Researcher: The target is an antibiotic biosynthesis monooxygenase from Acetobacteraceae. Its site is a helical surface mixing nonpolar and charged side chains.

Target sequence: MTSPLTIVAEFRIPAEHRNHFLELCAYDSAHSVADESGCQRFEAVCPLDDPQTVILVEVYDDEAAFETHLATPHFKVFEVAVKELGADLVSLRKTARIAPAA

Starting 92-residue minibinder: MREVRVYEGVKVSELSVDGLDKYEALEGKEMVEADAVKLENRIYVMTLLRDSKGEYYLFLIGLDENGKPLPLGYSDLVKVTREDFDAAFEPE

Modelled complex:
């Protein structure tokens, strides 16, 4: 049994592109969960006090499943859009889930 | 079942490439298949290309709502297999 891999990625978004970025996150999330057998969850959240930040919380079966995600067309759409919109990847952390148990 | 999402079909031959240096990498490659998705005021065209040796590549380009290429809105060419492309876009 492999432990789940949780990705926590934080983006800062130019204000004029925020709505489009939220739609990109929804698109990436929907296809990740539907099309990738190794993607358990994909959530995009916004700090209530910082409208230009979006945090992605993604759960994969293992690191190989995450590498598969990075090769998908829906991720490539996201990747191209991040570059075009001038969004800034502030941090990306690979984490192990402590609770609840896997 | 095959599912193709096309938003008012945009063909590679209809794309303006003025000022987009990365499009030179498309020379000598044939577009085999394309799909597009619209997200708000942008259209992302995902193309499967094949070179003269039979190798497949994935190329994405973002267009504005009028179909004009967005600056910096394109991918590098990514080598793929036909099976990987089919599995990602049009499951059997």
């Amino acid at each position: 049994m492999t432990s789940p891999l949780t990705i926590v990625a934080e983006f800062r978004i130019p204000a004029e592109h925020r709505n489009h970025f939220l739609e990109l996150c929804a698109y990436d999330s929907a296809h990740s969960v539907a099309d990738e057998s190794g993607c358990q969850r994909f959530e995009a959240v916004c700090p209530l006090d910082d409208p230009q930040t979006v945090i992605l919380v993604e759960v994969y079966d293992d690191e190989a499943a995450f590498e598969t995600h990075l090769a998908t067309p829906h991720f490539k759409v996201f990747e191209v859009a991040v570059k075009e919109l001038g969004a800034d990847l502030v941090s990306l952390r690979k984490t192990a889930r402590i609770a609840p148990a896997a | 079942m095959r599912e193709v999402r096309v938003y008012e079909g945009v063909k590679v031959s209809e794309l303006s490439v003025d000022g987009l240096d990365k499009y030179e990498a498309l020379e000598g490659k044939e577009m085999v298949e394309a799909d597009a998705v619209k997200l708000e005021n942008r259209i992302y065209v995902m193309t499967l290309l094949r070179d003269s040796k039979g190798e497949y590549y994935l190329f994405l380009i973002g267009l504005d709502e009028n179909g004009k290429p967005l600056p910096l809105g394109y991918s590098d060419l990514v080598k793929v297999t036909r099976e990987d492309f089919d599995a990602a876009f049009e499951p059997e």

Modeller: All structures and binding effects here are inferred by computation, not measured. Replacements are always in the binder, and the contact partners named are the target's.

Researcher: What do R5F, L39F and V78L do together?

Modeller: Strand residue Leu39 lies against target Glu23, Leu24 and Tyr27, with a backbone hydrogen bond to His20. Loop residue Val78 meets Lys76, while Arg5 has no steady partner. The trial underperforms the start in silico and yields no reliable pose. Phenylalanine may crowd the Leu39 site, but the three effects cannot be separated.

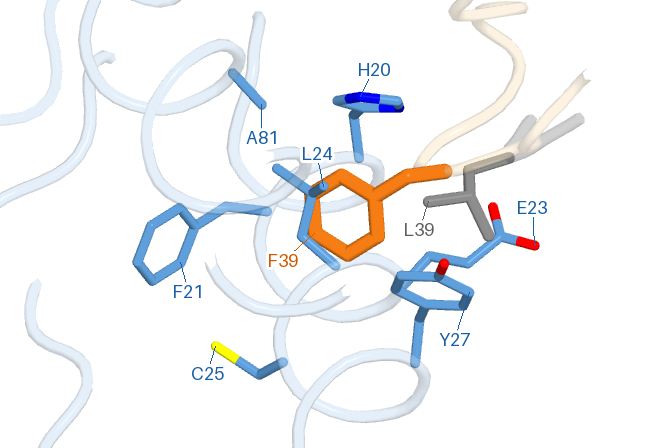
L39F overlaid on the earlier pose near target Leu24 and Tyr27, with the old side chain gray, the new orange and the target blue. The close-ups each come from a single predicted structure, whose polar contacts are dashed; a bond that most other predictions lack is treated as absent in the text.

Researcher: And L60W, L70K and S75I?

Modeller: Strand residue Leu60 contacts target Lys76 and Val77; in a loop, Leu70 meets Glu84 and Ser75 grazes Val80. This variant underperforms in silico, with no dependable placement. Tryptophan's bulk is one possible cause.

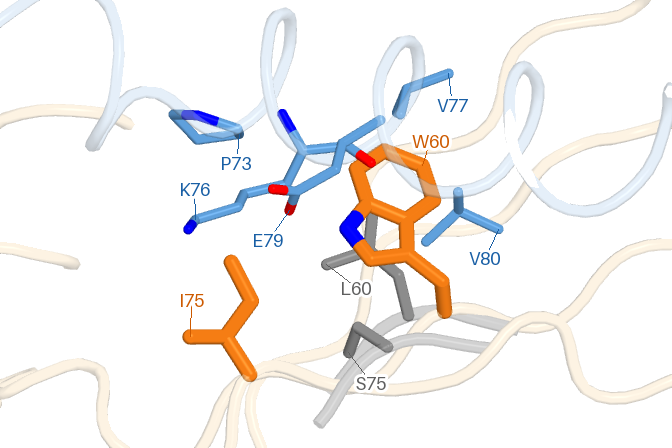
L60W and S75I on the earlier pose, near target Lys76, Val77 and Val80.

Researcher: What about E40S, R42M and Y74N?

Modeller: Loop residue Glu40 touches target Asn19 and hydrogen-bonds with His20 and Glu23, close to the latter's like charge. Strand residue Arg42 contacts His20 and salt-bridges Glu84, and Tyr74 makes a backbone hydrogen bond to Lys83. In silico, the variant matches the start. Ser40 adds a hydrogen bond to Glu23, perhaps offsetting the lost salt bridge and Lys83 bond.

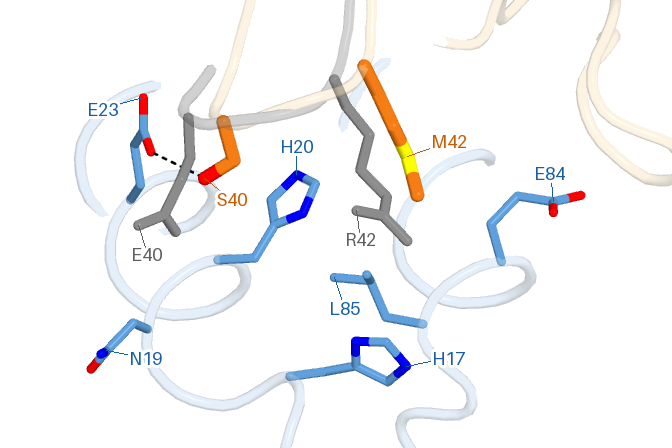
R42M and E40S near target His20, Glu23 and Glu84.

Researcher: How does Y44I fare alone?

Modeller: Strand residue Tyr44 hydrogen-bonds to target His20 and rests against it, Val77 and Ala81. Isoleucine underperforms in silico, leaving the pose uncertain. It probably cannot replace the ring's reach or the hydroxyl's bonding.

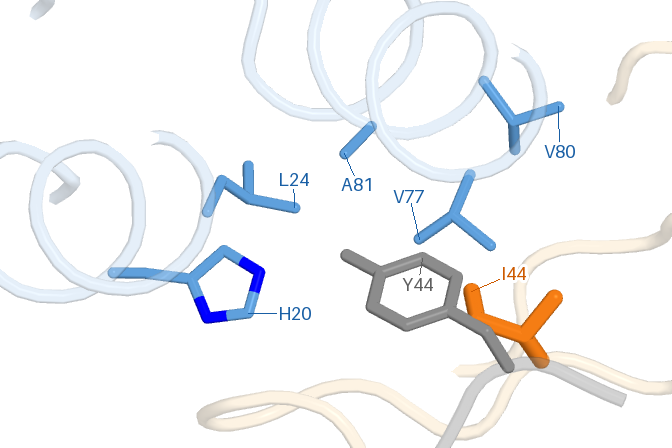
Y44I on the earlier pose, near target His20, Val77 and Ala81.

Researcher: What of E40T, L60V and G62A?

Modeller: Glu40 sits beside the target's acidic Glu23, Leu60 meets Lys76 and Val77, and strand residue Gly62 has no steady contact. The trio greatly outperforms the start in silico and becomes the current lead. Thr40 hydrogen-bonds to His20 and nestles against Glu23, while Val60 adds target Val80, which Ala62 grazes. Less charge repulsion and a closer strand fit may both contribute.

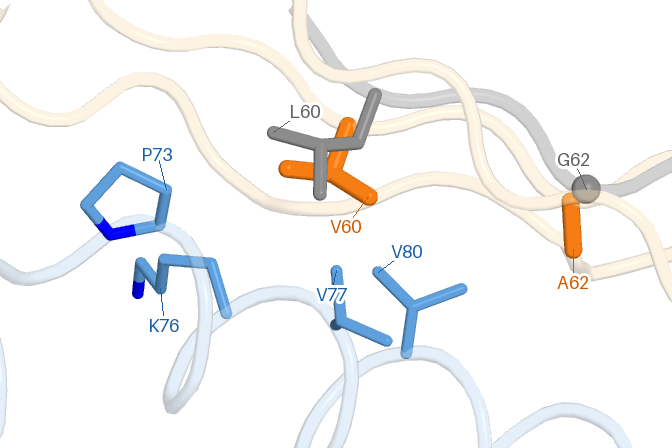
L60V and G62A near target Lys76, Val77 and Val80.

Researcher: What does P71S do to that design?

Modeller: Loop residue Pro71 only brushes target Glu84. The result is about level in silico, so proline stays. Serine makes equally little contact, suggesting a peripheral position.

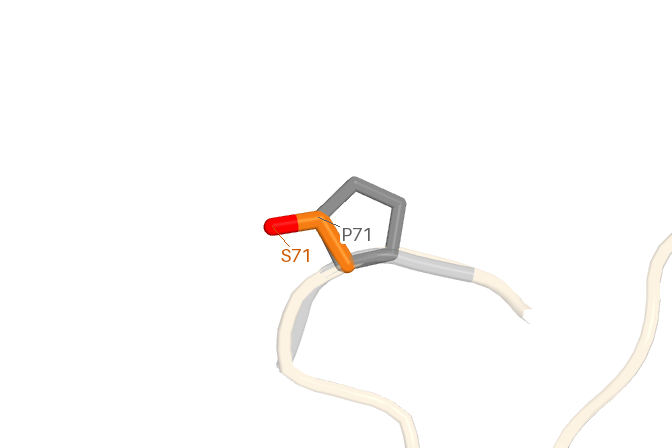
P71S, with no target residue close enough to draw.

Researcher: And V60I, L72W and G73Y?

Modeller: Val60 contacts target Lys76, Val77 and Val80. In the loop, Leu72 leans on Lys83, and Gly73 skims Val80 and Glu84. This trial underperforms heavily in silico. Ile60 keeps its partners, but Trp72 hardly reaches Lys83 and Tyr73 finds no steady contact, so the loop may accommodate large rings poorly.

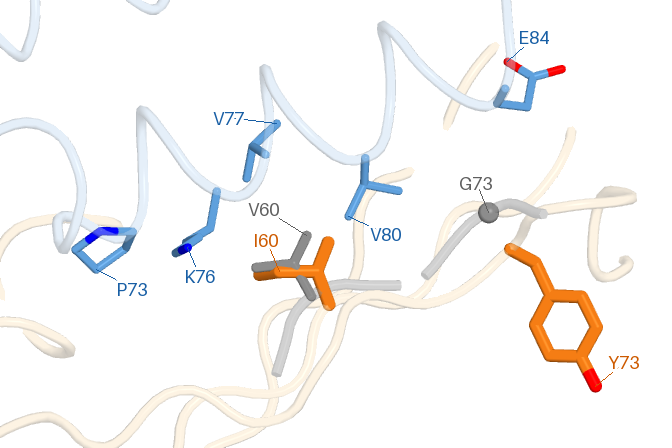
V60I and G73Y near target Val77, Val80 and Glu84.

Researcher: What happens with E92V?

Modeller: Glu92, at the binder's C-terminus, has no steady partner. Valine outperforms it in silico and joins the current lead. Val92 settles against target Ala30, His31 and Ala34, probably because a nonpolar side chain covers this alanine-rich patch more readily than a carboxylate that prefers water.

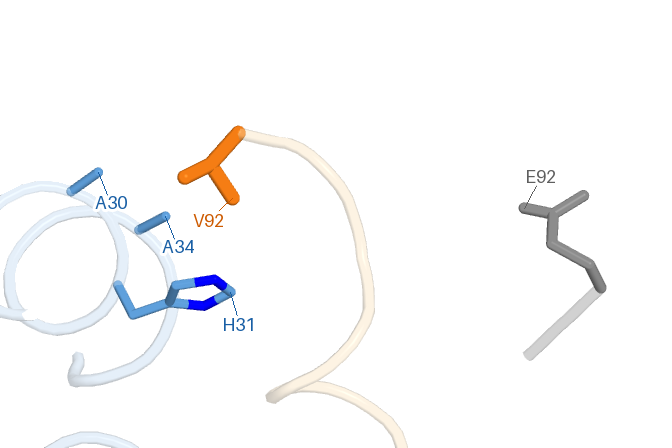
E92V near target Ala30, His31 and Ala34, with the old binder laid onto the new pose.

Researcher: How about N41Y with L70A?

Modeller: Both sit in loops, where Asn41 grazes target His20 and Leu70 rests on Glu84. In silico the pair underperforms by a wide margin, without a trustworthy pose. Alanine may be too short to reach Glu84, or tyrosine may distort its loop.

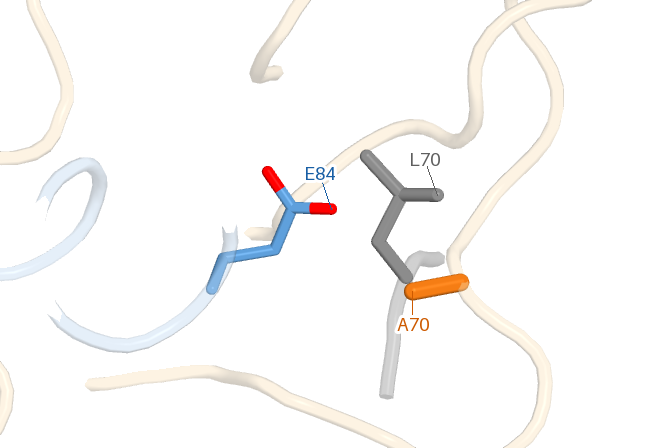
L70A on the earlier pose, near target Glu84.

Researcher: And G73I, V80W and F85S?

Modeller: Existing contacts are light: binder Gly73 with target Val80 and Glu84, binder Val80 with Ala71, and helix residue Phe85 with Pro73. The set strongly underperforms in silico. Ile73 gains packing against Glu84, but Ser85 loses contact, and binder Leu39 and Thr40 lose their hydrogen bonds to His20. Removing a flexible glycine or the helix's phenylalanine may shift the fold.

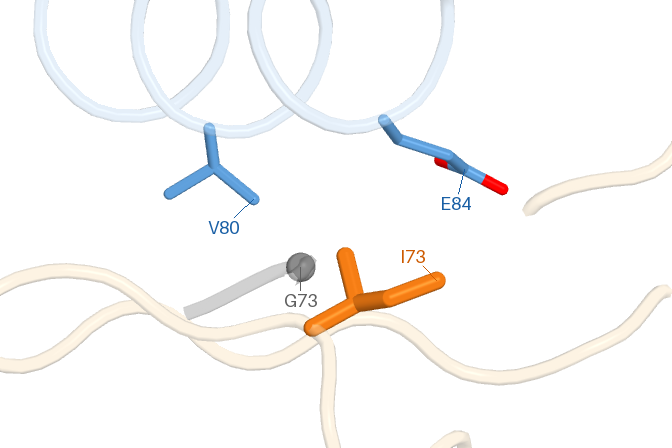
G73I near target Val80 and Glu84.

Researcher: What do L70H, V78L and E90D give?

Modeller: Among these loop residues, Leu70 meets target Glu84, Val78 meets Ala71 and Lys76, and Glu90 has a backbone hydrogen bond to His31. The variant underperforms sharply in silico. His70 keeps its partner and Leu78 adds Thr72, but Asp90 loses the bond. That may matter, though the contacts hardly explain so large a drop.

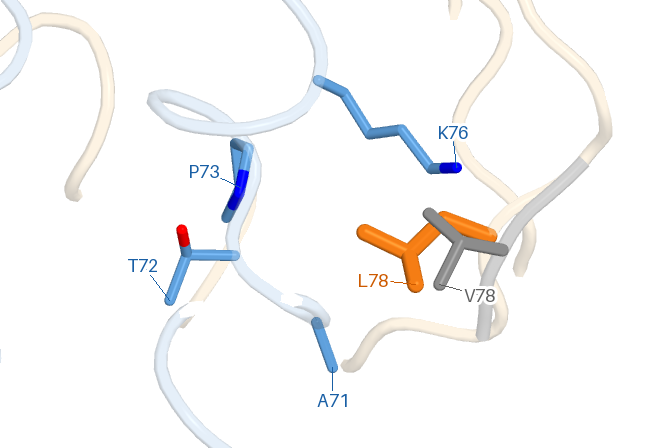
V78L near target Ala71, Thr72 and Lys76.

Researcher: What about L39G, D84P and V92E?

Modeller: Leu39 covers target Glu23, Leu24 and Tyr27, helix residue Asp84 touches Pro73, and Val92 covers the Ala30 patch. Together, the replacements greatly underperform in silico. Gly39 merely brushes Glu23, and the other two lose their partners. Lost nonpolar packing is a likely cause, and proline may also disturb the helix.

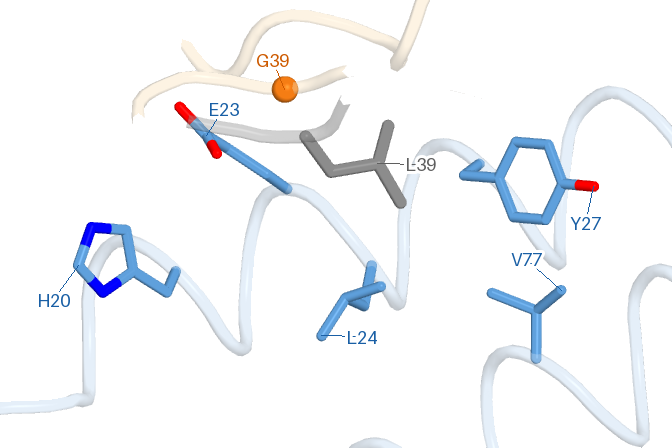
L39G near target Glu23, Leu24 and Tyr27.

Researcher: And L39A by itself?

Modeller: Leu39 has those three partners plus its backbone bond to target His20. Alanine underperforms the current lead in silico. It retains only Glu23, suggesting that this position needs enough length to reach Leu24 and Tyr27.

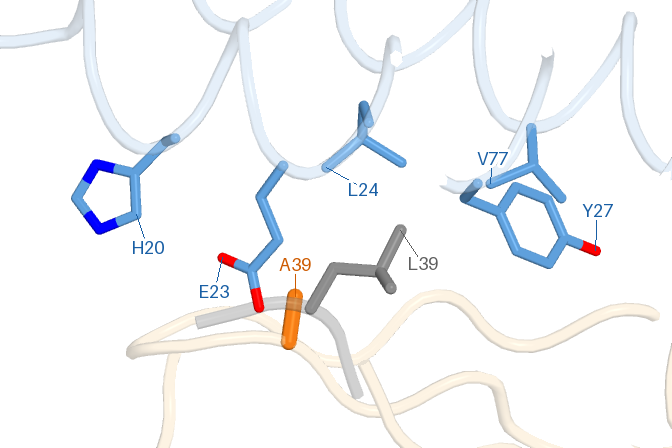
L39A near target His20, Glu23, Leu24 and Tyr27.

Researcher: How do Y44R and F85M fare?

Modeller: Tyr44 spans target His20, Val77 and Ala81, while Phe85 skims Pro73. They underperform severely in silico, and no reliable pose emerges. Arginine would put charge into a largely nonpolar spot, although Met85 could contribute too.

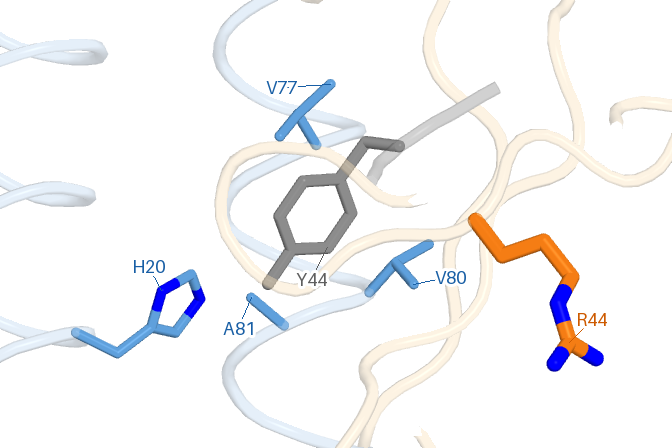
Y44R on the earlier pose, near target His20, Val77 and Ala81.

Researcher: What of R42M, L70K and Y74N?

Modeller: Arg42 contacts target His20 and salt-bridges Glu84, Leu70 also meets Glu84, and Tyr74 has its backbone bond to Lys83. In silico, this combination greatly underperforms. Those contacts survive except the salt bridge, and binder Thr40 loses its His20 bond. Since R42M and Y74N were tolerated alongside E40S, Lys70 or the changed background may matter.

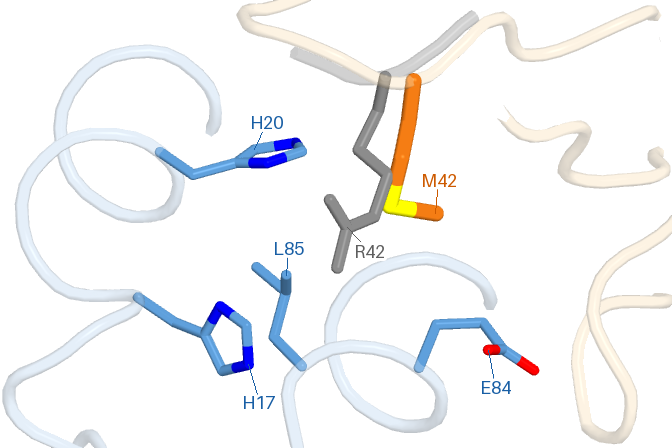
R42M near target His20 and Glu84.

Researcher: And Y74G with E90R?

Modeller: These loop residues make backbone hydrogen bonds, Tyr74 to target Lys83 and Glu90 to His31. The pair outperforms the current lead in silico, and both are carried forward. The bonds persist, and binder Ala87 adds another to His31. Glycine's flexibility or the reversed charge may help the loops settle, but neither is tested alone.

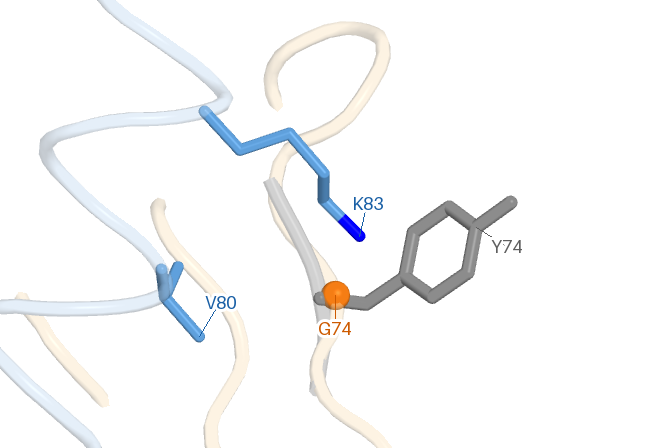
Y74G near target Val80 and Lys83.

Researcher: What do N41A and S75V do?

Modeller: From their loops, Asn41 brushes target His20, and Ser75 brushes Lys76 and Val80. The variant underperforms steeply in silico and cannot be placed reliably. Such faint contacts do not explain this; the polar side chains may support loop shape.

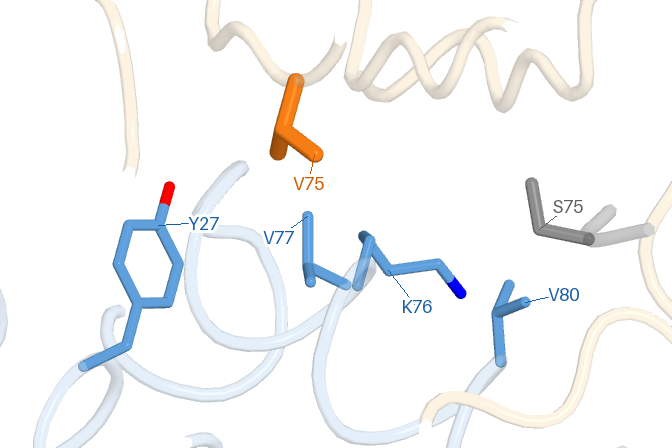
S75V on the earlier pose, near target Lys76 and Val80.

Researcher: How about Y7K, R42M and V78K?

Modeller: Strand residue Tyr7 has no steady partner, Arg42 meets target His20 and salt-bridges Glu84, and Val78 contacts Ala71 and Lys76. This trial underperforms heavily in silico. Lys7 stays out of contact, Met42 adds Leu85 but loses the salt bridge, and Lys78 keeps valine's partners. The missing charge pair and repulsion from target Lys76 are plausible causes.

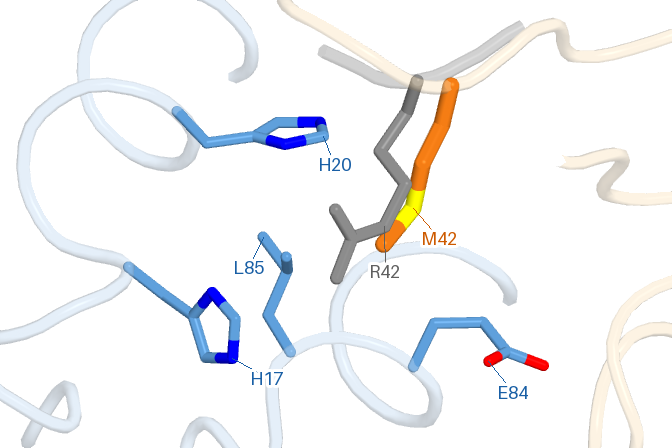
R42M near target His20, Glu84 and Leu85.

Researcher: Which design ranks best overall?

Modeller: The one carrying E40T, L60V, G62A, Y74G, E90R and E92V. It far outperforms the start in silico, with a confidently predicted interface.

Its sequence: MREVRVYEGVKVSELSVDGLDKYEALEGKEMVEADAVKLTNRIYVMTLLRDSKGEYYLFVIALDENGKPLPLGGSDLVKVTREDFDAAFRPV

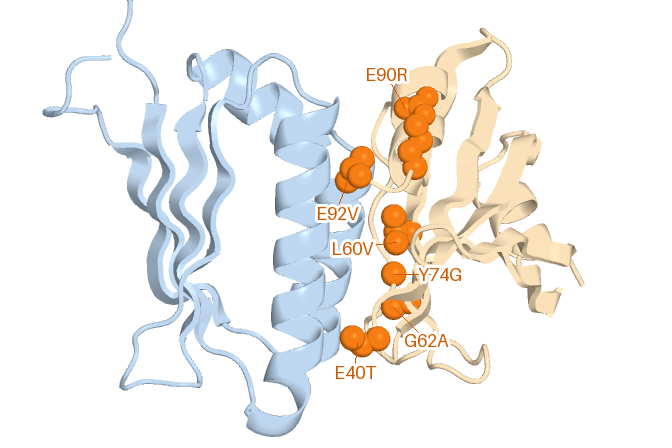
The final complex, with the target pale blue, the binder pale orange and side chains that differ from the start as orange spheres.

Researcher: What does this target want from a binder?

Modeller: The clearest predicted preferences come from single replacements: leucine at binder position 39 to reach target Leu24 and Tyr27, tyrosine at 44 to span His20, Val77 and Ala81, and valine at 92 to cover Ala30, His31 and Ala34.

With less certainty, because the replacements come in groups, the predictions favor neutral, polar Thr40 beside target Glu23, compact Val60 and Ala62 facing target Val80, and Arg42 and Leu70 against target Glu84. Binder positions 74 and 90 contribute backbone hydrogen bonds, with glycine and arginine favored as a pair.

They disfavor shortening binder Leu39, losing the Tyr44 ring or placing an acid at 92. Combinations that add bulk at 72 and 73, put lysine at 70 or 78, or remove polar Asn41 and Ser75 also fare poorly in silico.